The target is a type II toxin-antitoxin system RelE/ParE family toxin from Streptococcus.

Target sequence: MDRYKVELAPEVFEQIQSIKNYITVVLQSLVNADRTVERIFDDLERLELFPERGFDADEKVGVQLSKHVKSRGISISKGSYLAFYTIKEDEKLVYVTHLVSSKSDYASLFKL

Starting nanobody binder, numbered sequentially along the chain: EVQLVESGGGLVQAGGSLRLSCVASGITFPNNWMAWYRQPPGNERDWVATIIRRFTRYADSVKGRFTVSRDNAKNTLYLQMNSLEPEDTATYYCWDDNNEIWGQGTLVTVSS

Here is the predicted structure of the unmutated complex.
């Protein structure tokens, strides 16, 4: 009951790759790219143990992110990003649906 | 230096299974973004699967049939291929995204 499987939506993989490429190419820092990606995955892996401690993501964004369940969220990479996820308790599954910059207008991306 | 060596290719009948191996030397395996690609005869190299830490992603054409995994103690990346089809015939390559290196490839031929 203490350990969950964490899975990532394809869009989250794409976002992490985009972050890596931006830091490597635009900011010209391979070292910072590697460190940032490492922190992102370290923080996502922490969801294996205590996923219930995340904040209410639907409330923070102002819309329901998942059709039938409330989404939760955690801060990623020293606060640079937010990860939104759902929990399927009967499967012990955490499904990470979004990874967004904490400084972006991410709420407007989900509103009609 | 850093090298990737694939093995396990061969001739197999449709519906059969193969497990490919990619042995890595000179790299820190647990944190590397690793992938399998394949190049069908006369075609471009296509992405098959990605593994980073515990997280995996698959091309739609192989989802449910192929499984990527790794053994960090042996610095080895695996591709388990089940329910093989003639369209899976290709040279399979291991890719390390962090070091930007390819293996030499291993040929898989799936006969009708």
């Amino acid at each position: 009951m203490d350990r969950y499987k964490v899975e990532l939506a394809p869009e989250v993989f794409e976002q992490i790759q985009s972050i890596k490429n931006y830091i490597t190419v635009v900011l010209q820092s391979l070292v910072n790219a590697d460190r940032t990606v490492e922190r992102i995955f370290d923080d996502l892996e922490r969801l294996e143990l205590f996923p219930e401690r995340g904040f209410d993501a639907d409330e923070k964004v102002g819309v329901q992110l998942s059709k039938h369940v409330k989404s939760r969220g955690i801060s990623i990479s020293k606060g640079s990003y937010l990860a939104f996820y759902t929990i399927k308790e009967d499967e012990k599954l955490v499904y990470v649906t979004h990874l967004v910059s904490s400084k972006s207008d991410y709420a407007s991306l989900f509103k009609l | 230096e850093v090298q990737l060596v694939e093995s396990g290719g061969g001739l197999v009948q449709a519906g059969g299974s193969l497990r490919l191996s990619c042995v890595a030397s000179g790299i820190t395996f647990p944190n590397n973004w690793m992938a399998w690609y394949r190049q069908p005869p006369g075609n471009e190299r296509d992405w098959v699967a990605t593994i980073i830490r515990r997280f995996t992603r698959y091309a739609d054409s192989v989802k449910g049939r192929f499984t990527v995994s790794r053994d960090n103690a042996k610095n080895t990346l695996y591709l388990q291929m089940n329910s093989l089809e003639p369209e899976d015939t290709a040279t399979y390559y291991c890719w390390d995204d962090n070091n930007e290196i390819w293996g030499q490839g291993t040929l898989v031929t799936v006969s009708s």

Every structure and effect described here is computed rather than measured.

Consider tyrosine in place of the binder's Arg53 and isoleucine in place of its Asp97. Arg53 forms salt bridges with target Asp42 and Glu45, lies against Phe41 and hydrogen-bonds to the Glu38 backbone, while Asp97 pairs with target Lys20. Does this mutant raise, lower or preserve binding?

Prediction: It lowers binding sharply, and the starting design remains the running best. The mutant cannot be placed reliably on the target. Removing charged partners from two loops at once is a plausible cause.

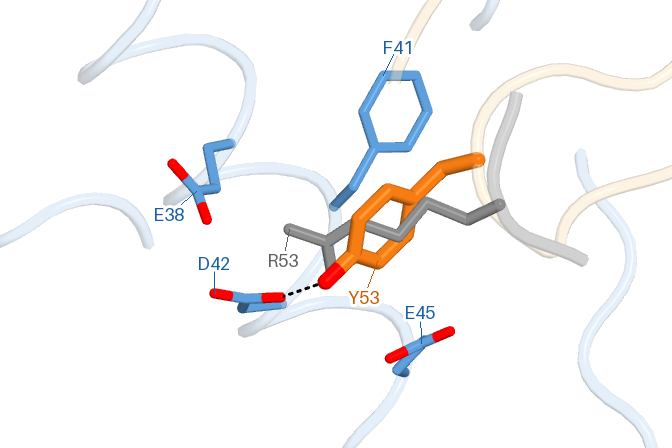
Tyrosine in place of Arg53 near target Glu38, Phe41, Asp42 and Glu45, with the old side chain gray, the new one orange and target residues blue. In every panel, a dashed line is a polar contact in that particular model; only those that persist from model to model count as bonds in the text.

The binder's Arg54 pairs with target Glu48 but sits near the like-charged Arg3. Its Arg57 rests on target Phe13 and pairs with Glu14. Do serine in place of Arg54 and asparagine in place of Arg57 render the binder less effective?

Prediction: No, it is about equally effective, and neither replacement is kept. Ser54 only grazes the target, and Asn57 still meets Phe13. The two lost salt bridges seem to contribute little overall.

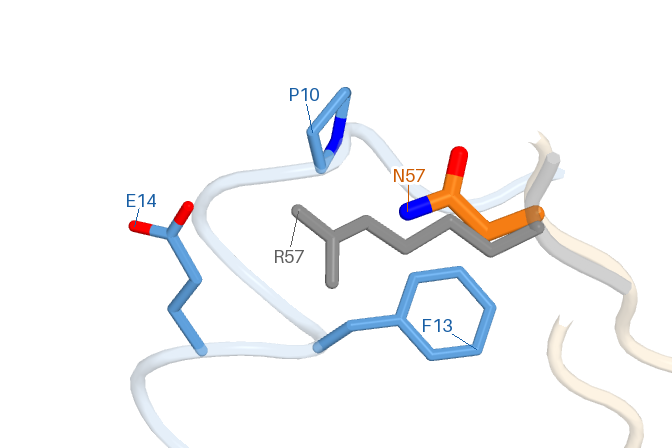
Asparagine in place of Arg57, with target Pro10, Phe13 and Glu14.

Is a mutant with only asparagine in place of Arg54, the partner of target Glu48, a better binder than the running best?

Prediction: No, they are on par, so the starting design stays. Asn54 makes no lasting contact with the target. Perhaps arginine's attraction to Glu48 is offset by repulsion from target Arg3, making it cheap to remove.

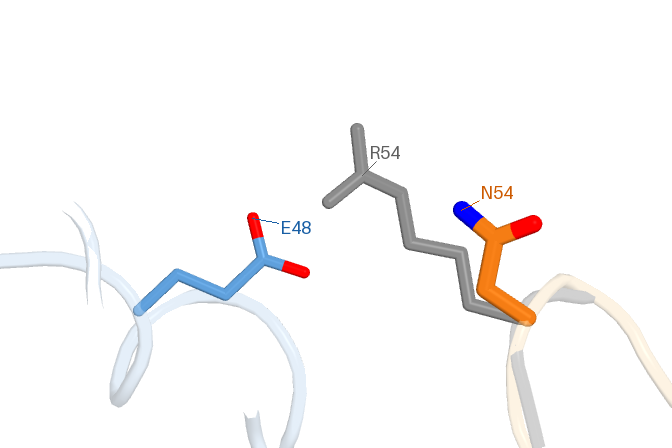
Asparagine in place of Arg54, beside target Glu48.

Take tyrosine in place of Arg54 and aspartate in place of Arg57, the residues paired with target Glu48 and Glu14. Good idea or bad idea for binding?

Prediction: Good idea; modelled affinity rises, and this mutant becomes the running best. Tyr54 lies along target Glu45 and Glu48 and hydrogen-bonds to Glu48, while Asp57 keeps the contact with target Phe13. A ring that covers surface and also donates a hydrogen bond may explain the gain, though the two replacements are not tested apart.

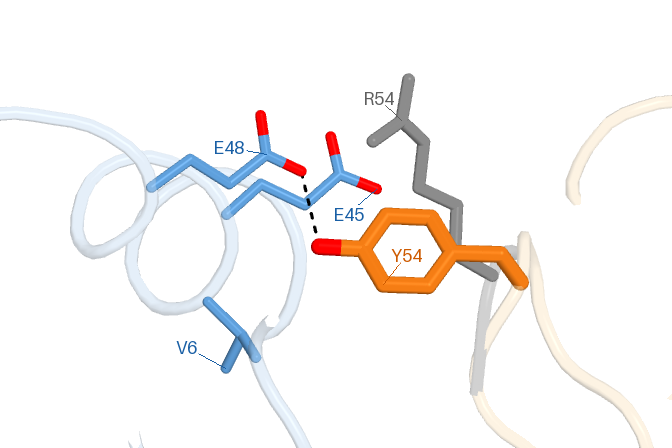
Tyrosine in place of Arg54, with target Val6, Glu45 and Glu48.

In the binder's CDR2 loop, Phe55 nestles among target Val6, Leu8, Phe13, Phe41 and Glu45, and Thr56 just brushes Phe13. True or false: with leucine in place of Phe55 and aspartate in place of Thr56, the binder falls short of the running best?

Prediction: True, it binds far less well and is set aside. No dependable bound structure emerges. Leucine may fill this largely hydrophobic patch less completely than a phenyl ring, and the added charge could also hurt.

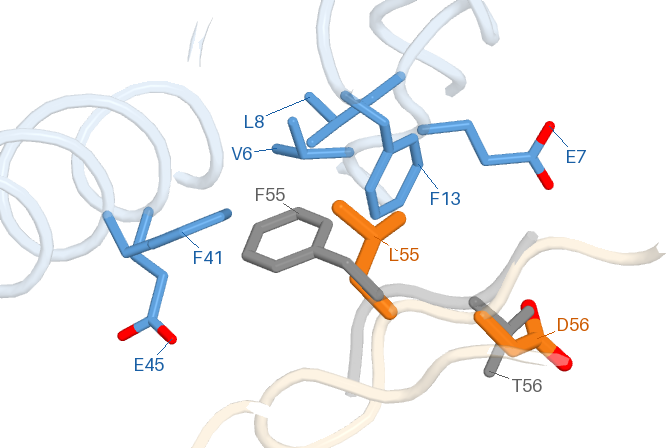
Leucine in place of Phe55 and aspartate in place of Thr56, laid onto the earlier design's pose, with target Val6, Leu8, Phe13, Phe41 and Glu45.

Consider methionine in place of Trp33 and isoleucine in place of Phe55. Trp33, in CDR1, covers target Ile16, Gln17, Val37 and Phe41, next to the patch that Phe55 occupies. Does binding rise, fall or hold?

Prediction: It falls steeply, and the running best is unchanged. How this mutant would sit on the target is uncertain. The smaller side chains probably cannot match the broad packing faces of two aromatic residues.

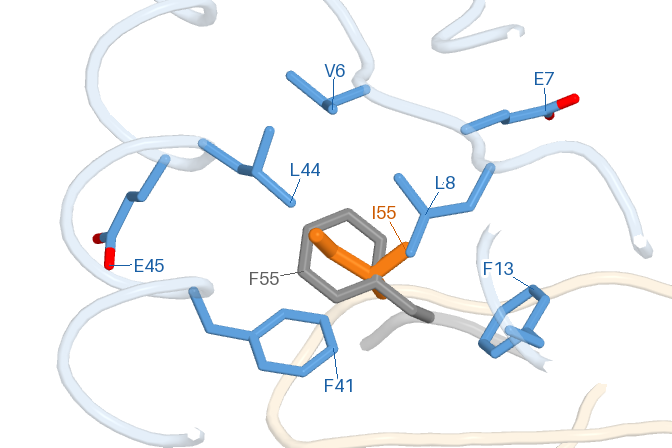
Isoleucine in place of Phe55, with target Val6, Leu8, Phe13, Phe41, Leu44 and Glu45.

The binder's Tyr54 touches target Glu45 and hydrogen-bonds to Glu48, and its Asp57 leans on target Phe13. Do phenylalanine in place of Tyr54 and serine in place of Asp57 make the binder less effective?

Prediction: Yes, much less effective, so both are dropped. Phe54 merely skims target Val6 and Glu48, while Ser57 gains a hydrogen bond to the backbone of target Leu8. Losing the tyrosine hydroxyl may matter, but Trp33 and Arg53 also lose contacts, suggesting a wider shift in fit.

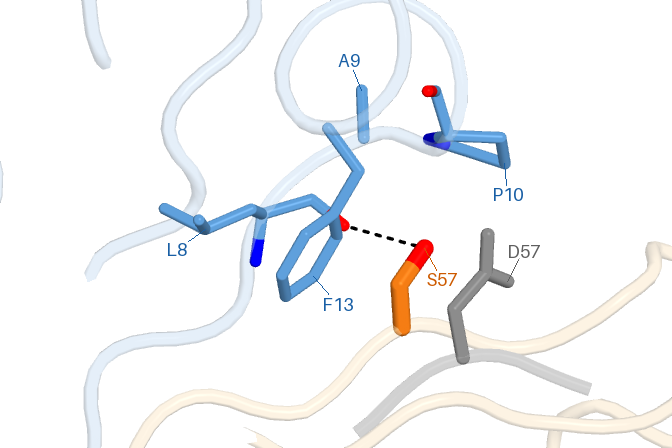
Serine in place of Asp57, with target Leu8, Ala9, Pro10 and Phe13.

Asp97, in the binder's CDR3, holds target Lys20 through a salt bridge and a backbone hydrogen bond. Is the version with asparagine in place of Asp97 a better binder than the running best?

Prediction: Yes, it is the better binder and is carried forward. Asn97 keeps the backbone bond and adds a hydrogen bond to target Gln17, while the binder's Glu100 takes over the salt bridge. The neutral amide seems to win a new partner without leaving Lys20 unpaired.

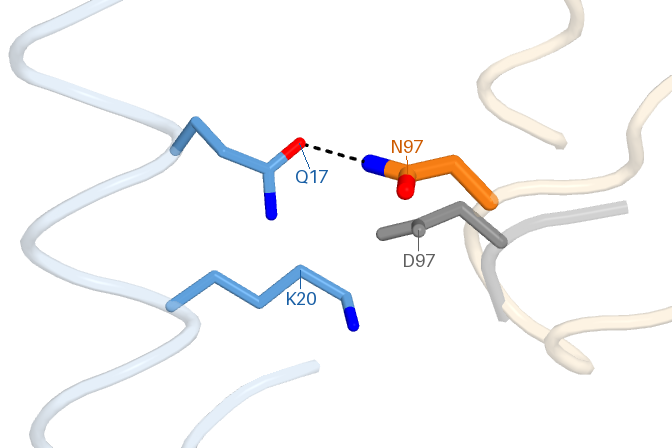
Asparagine in place of Asp97, with target Gln17 and Lys20.

Take aspartate in place of Thr28, a CDR1 residue with no consistent target contact. Good idea or bad idea for binding?

Prediction: Neither, really. Binding holds steady, and Thr28 stays. Asp28 also fails to engage the target, so the position is probably too far away for this charge to matter.

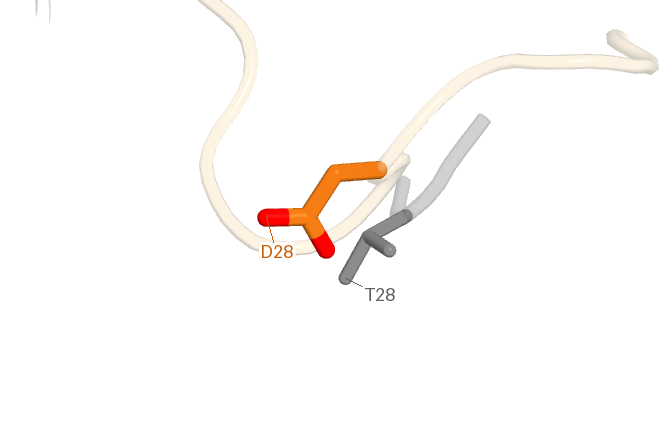
Aspartate in place of Thr28, with no target residue close enough to draw.

The binder's Ile52 touches target Phe41, and its Asp57 now meets target Pro10 and Phe13. True or false: with valine in place of Ile52 and serine in place of Asp57, the binder no longer matches the running best?

Prediction: True, it binds less well and is not kept. Val52 reaches both Phe13 and Phe41, and Ser57 again bonds to the target's Leu8 backbone, but Tyr54 loses its packing with target Glu45 and its hydrogen bond to Glu48. The serine's new bond may pull the loop away from more useful contacts.

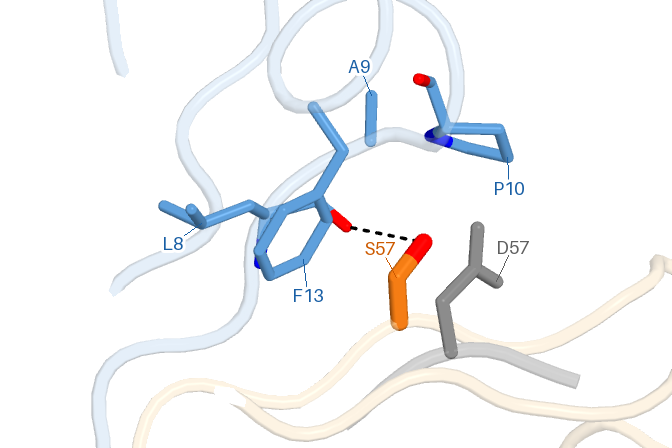
Serine in place of Asp57, near target Leu8, Ala9, Pro10 and Phe13.

Consider histidine in place of Asn32, which has no regular target partner, and leucine in place of Glu100, which pairs with target Lys20. Does this raise, lower or preserve binding?

Prediction: It raises binding, and both replacements join the running best. Leu100 settles against target Leu30, and Trp33 now also reaches Lys20. The new hydrophobic contact is the likelier explanation, although His32, itself without a stable contact, could help indirectly.

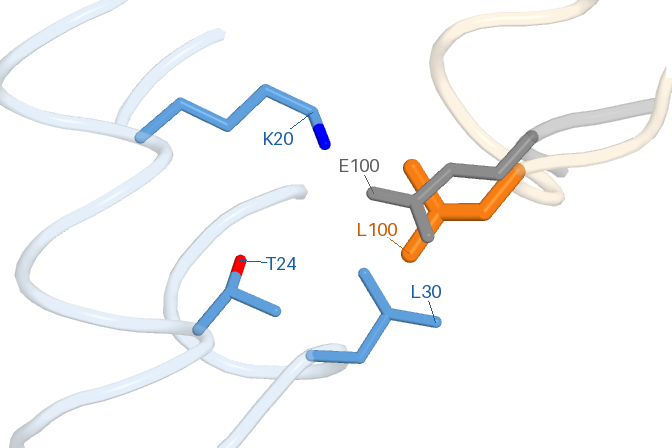
Leucine in place of Glu100, with target Lys20, Thr24 and Leu30.

The binder's Trp33 spans target Ile16, Gln17, Lys20, Val37 and Phe41. Does glutamine in place of Trp33 render the binder less effective?

Prediction: Yes, far less effective, so tryptophan stays. Gln33 hydrogen-bonds to Gln17 but gives up the ring's packing, and Thr50 and Arg53 lose contacts too. This lone replacement suggests that a polar bond cannot make up for a large ring lying across the target's helices.

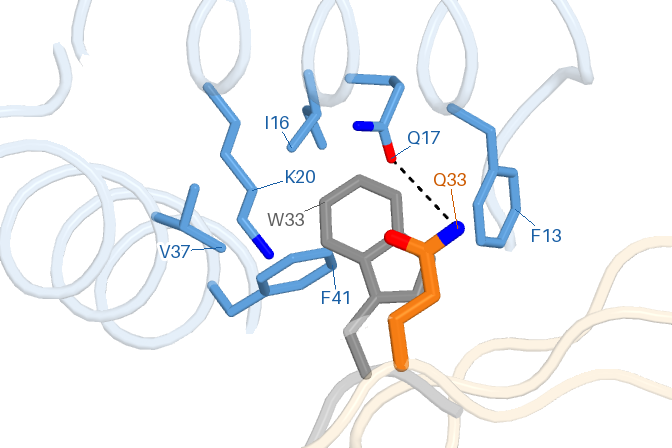
Glutamine in place of Trp33, with target Phe13, Ile16, Gln17, Lys20, Val37 and Phe41.

The binder's Phe55 fills the patch around target Leu8, Phe13 and Phe41, and its Leu100 meets target Leu30. Do leucine in place of Phe55 and aspartate in place of Leu100 give a better binder than the running best?

Prediction: No, a much poorer one, which is discarded. Its placement is too uncertain for contacts to be read. Every mutant lacking Phe55 fares very badly, which points to the ring, but each carries a second replacement; here a charge facing Leu30 may add to the damage.

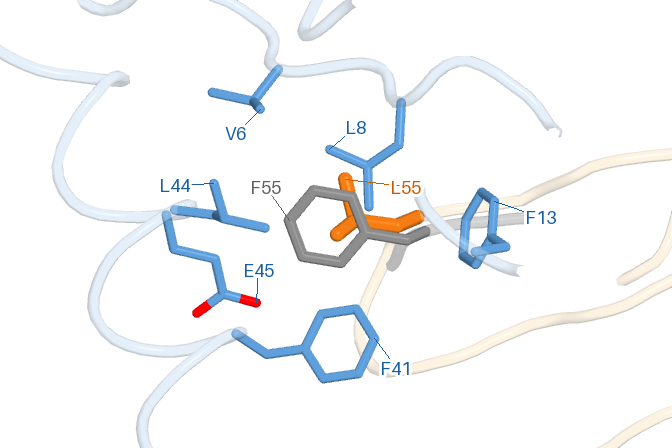
Leucine in place of Phe55, with target Val6, Leu8, Phe13, Phe41, Leu44 and Glu45.

Take valine in place of Ile52, which rests on target Phe41, and asparagine in place of Asp57, which rests on target Pro10 and Phe13. Good or bad for binding?

Prediction: Neither; binding is about level, and the running best stands. Both new residues retain the old contacts. Valine's apparent harmlessness here suggests that serine was the problem when it accompanied Val52 earlier.

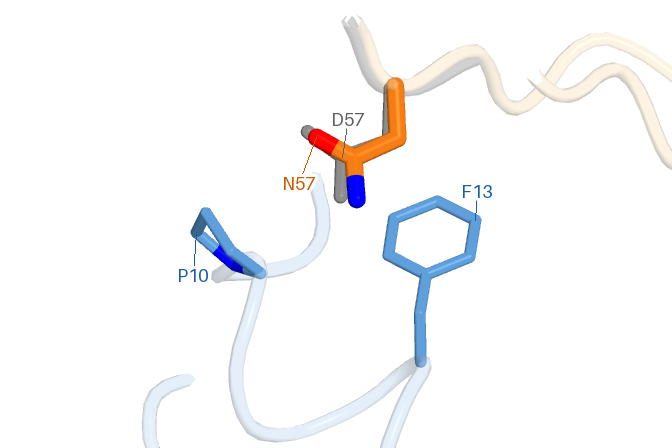
Asparagine in place of Asp57, with target Pro10 and Phe13.

The binder's Arg53 engages target Glu38, Phe41, Asp42 and Glu45, while its Asp57 touches target Pro10 and Phe13. True or false: glycine in place of Arg53 with serine in place of Asp57 weakens binding?

Prediction: True, it binds less well, and neither is adopted. Gly53 has no lasting contact, and Ser57 keeps only Phe13. Losing the salt bridges to this acidic stretch of helix is a likely cost, though serine may share the blame.

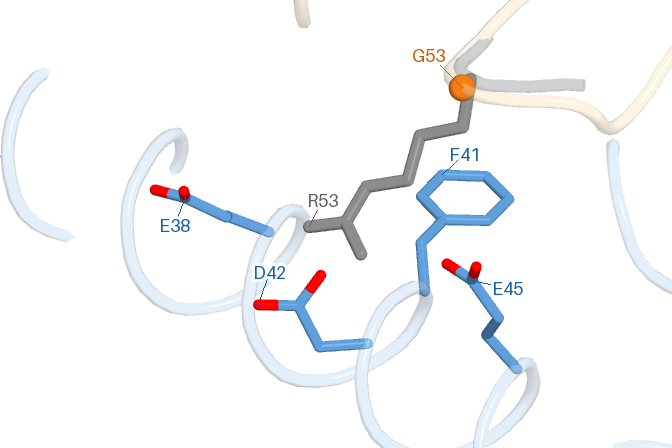
Glycine in place of Arg53, with target Glu38, Phe41, Asp42 and Glu45.

Consider arginine in place of Asn97, which hydrogen-bonds to target Gln17 and Lys20, and isoleucine in place of Leu100, which touches target Leu30. Is binding raised, lowered or preserved?

Prediction: It is greatly lowered, leaving the running best as it is. Arg97 hydrogen-bonds to target Asn21 but presses its positive charge close to Lys20, and Ile100 loses hold of Leu30. Charge repulsion and a differently branched side chain may both contribute.

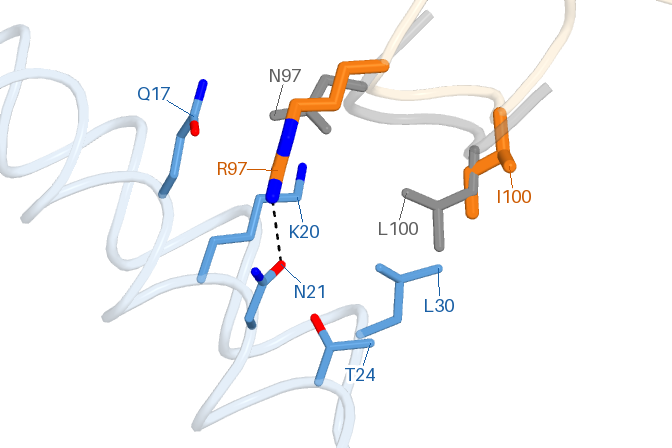
Arginine in place of Asn97 and isoleucine in place of Leu100, with target Gln17, Lys20, Asn21, Thr24 and Leu30.

The binder's Tyr54 hydrogen-bonds to target Glu48, and its Asn97 to target Gln17 and Lys20. Do phenylalanine in place of Tyr54 and aspartate in place of Asn97 leave the binder less effective?

Prediction: Yes, less effective, and the mutant is not retained. Phe54 still lies against target Glu45 and Glu48 but lacks the hydroxyl for a hydrogen bond. Asp97 regains the Lys20 salt bridge and loses Gln17. This reverses an earlier favorable replacement, so phenylalanine's share of the loss is unclear.

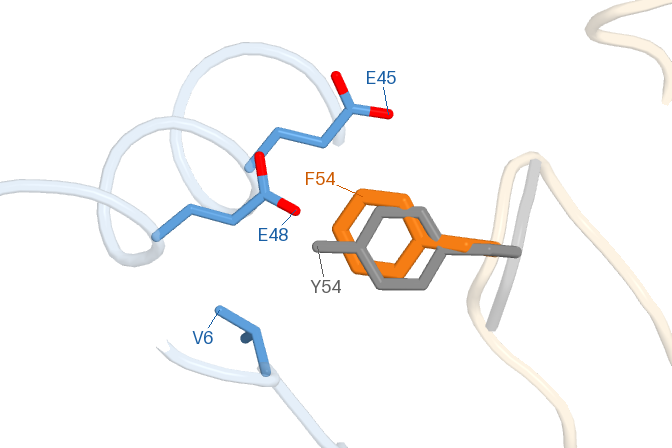
Phenylalanine in place of Tyr54, with target Val6, Glu45 and Glu48.

The best design overall, predicted to bind far better than the start, has histidine in place of Asn32, tyrosine in place of Arg54, aspartate in place of Arg57, asparagine in place of Asp97 and leucine in place of Glu100.

Final sequence: EVQLVESGGGLVQAGGSLRLSCVASGITFPNHWMAWYRQPPGNERDWVATIIRYFTDYADSVKGRFTVSRDNAKNTLYLQMNSLEPEDTATYYCWDNNNLIWGQGTLVTVSS

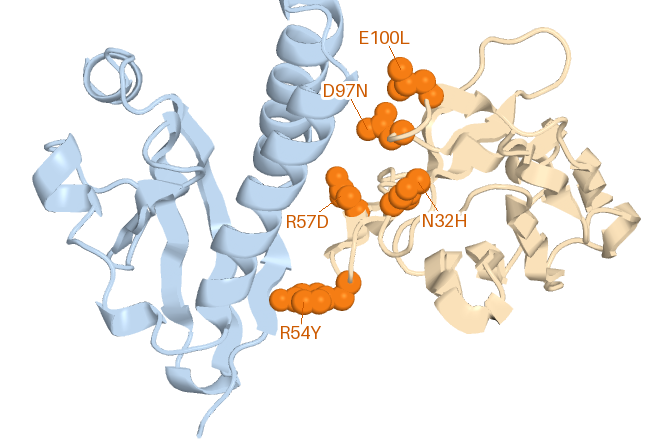
The whole final complex, with the target pale blue, the binder pale orange and the side chains that differ from the start as orange spheres.

Against this target, the predictions favor an aromatic core: binder Trp33 across target Ile16, Val37 and Phe41, and binder Phe55 among target Val6, Leu8, Phe13 and Phe41. Along the target's acidic edge, they favor arginine at binder position 53 to pair with Asp42 and Glu45, and tyrosine at 54 to hydrogen-bond to Glu48. In CDR3, they favor a neutral amide at 97 for target Gln17 and leucine at 100 for target Leu30. The evidence is most direct for Trp33 and Asn97, where single replacements change the outcome.

There is some freedom at binder position 28, and valine at 52 together with asparagine at 57 is tolerated. The predictions argue against shrinking the core aromatics, removing Arg53 or the Tyr54 hydroxyl, putting a positive charge beside target Lys20, and using serine at 57, though most of these warnings rest on paired replacements.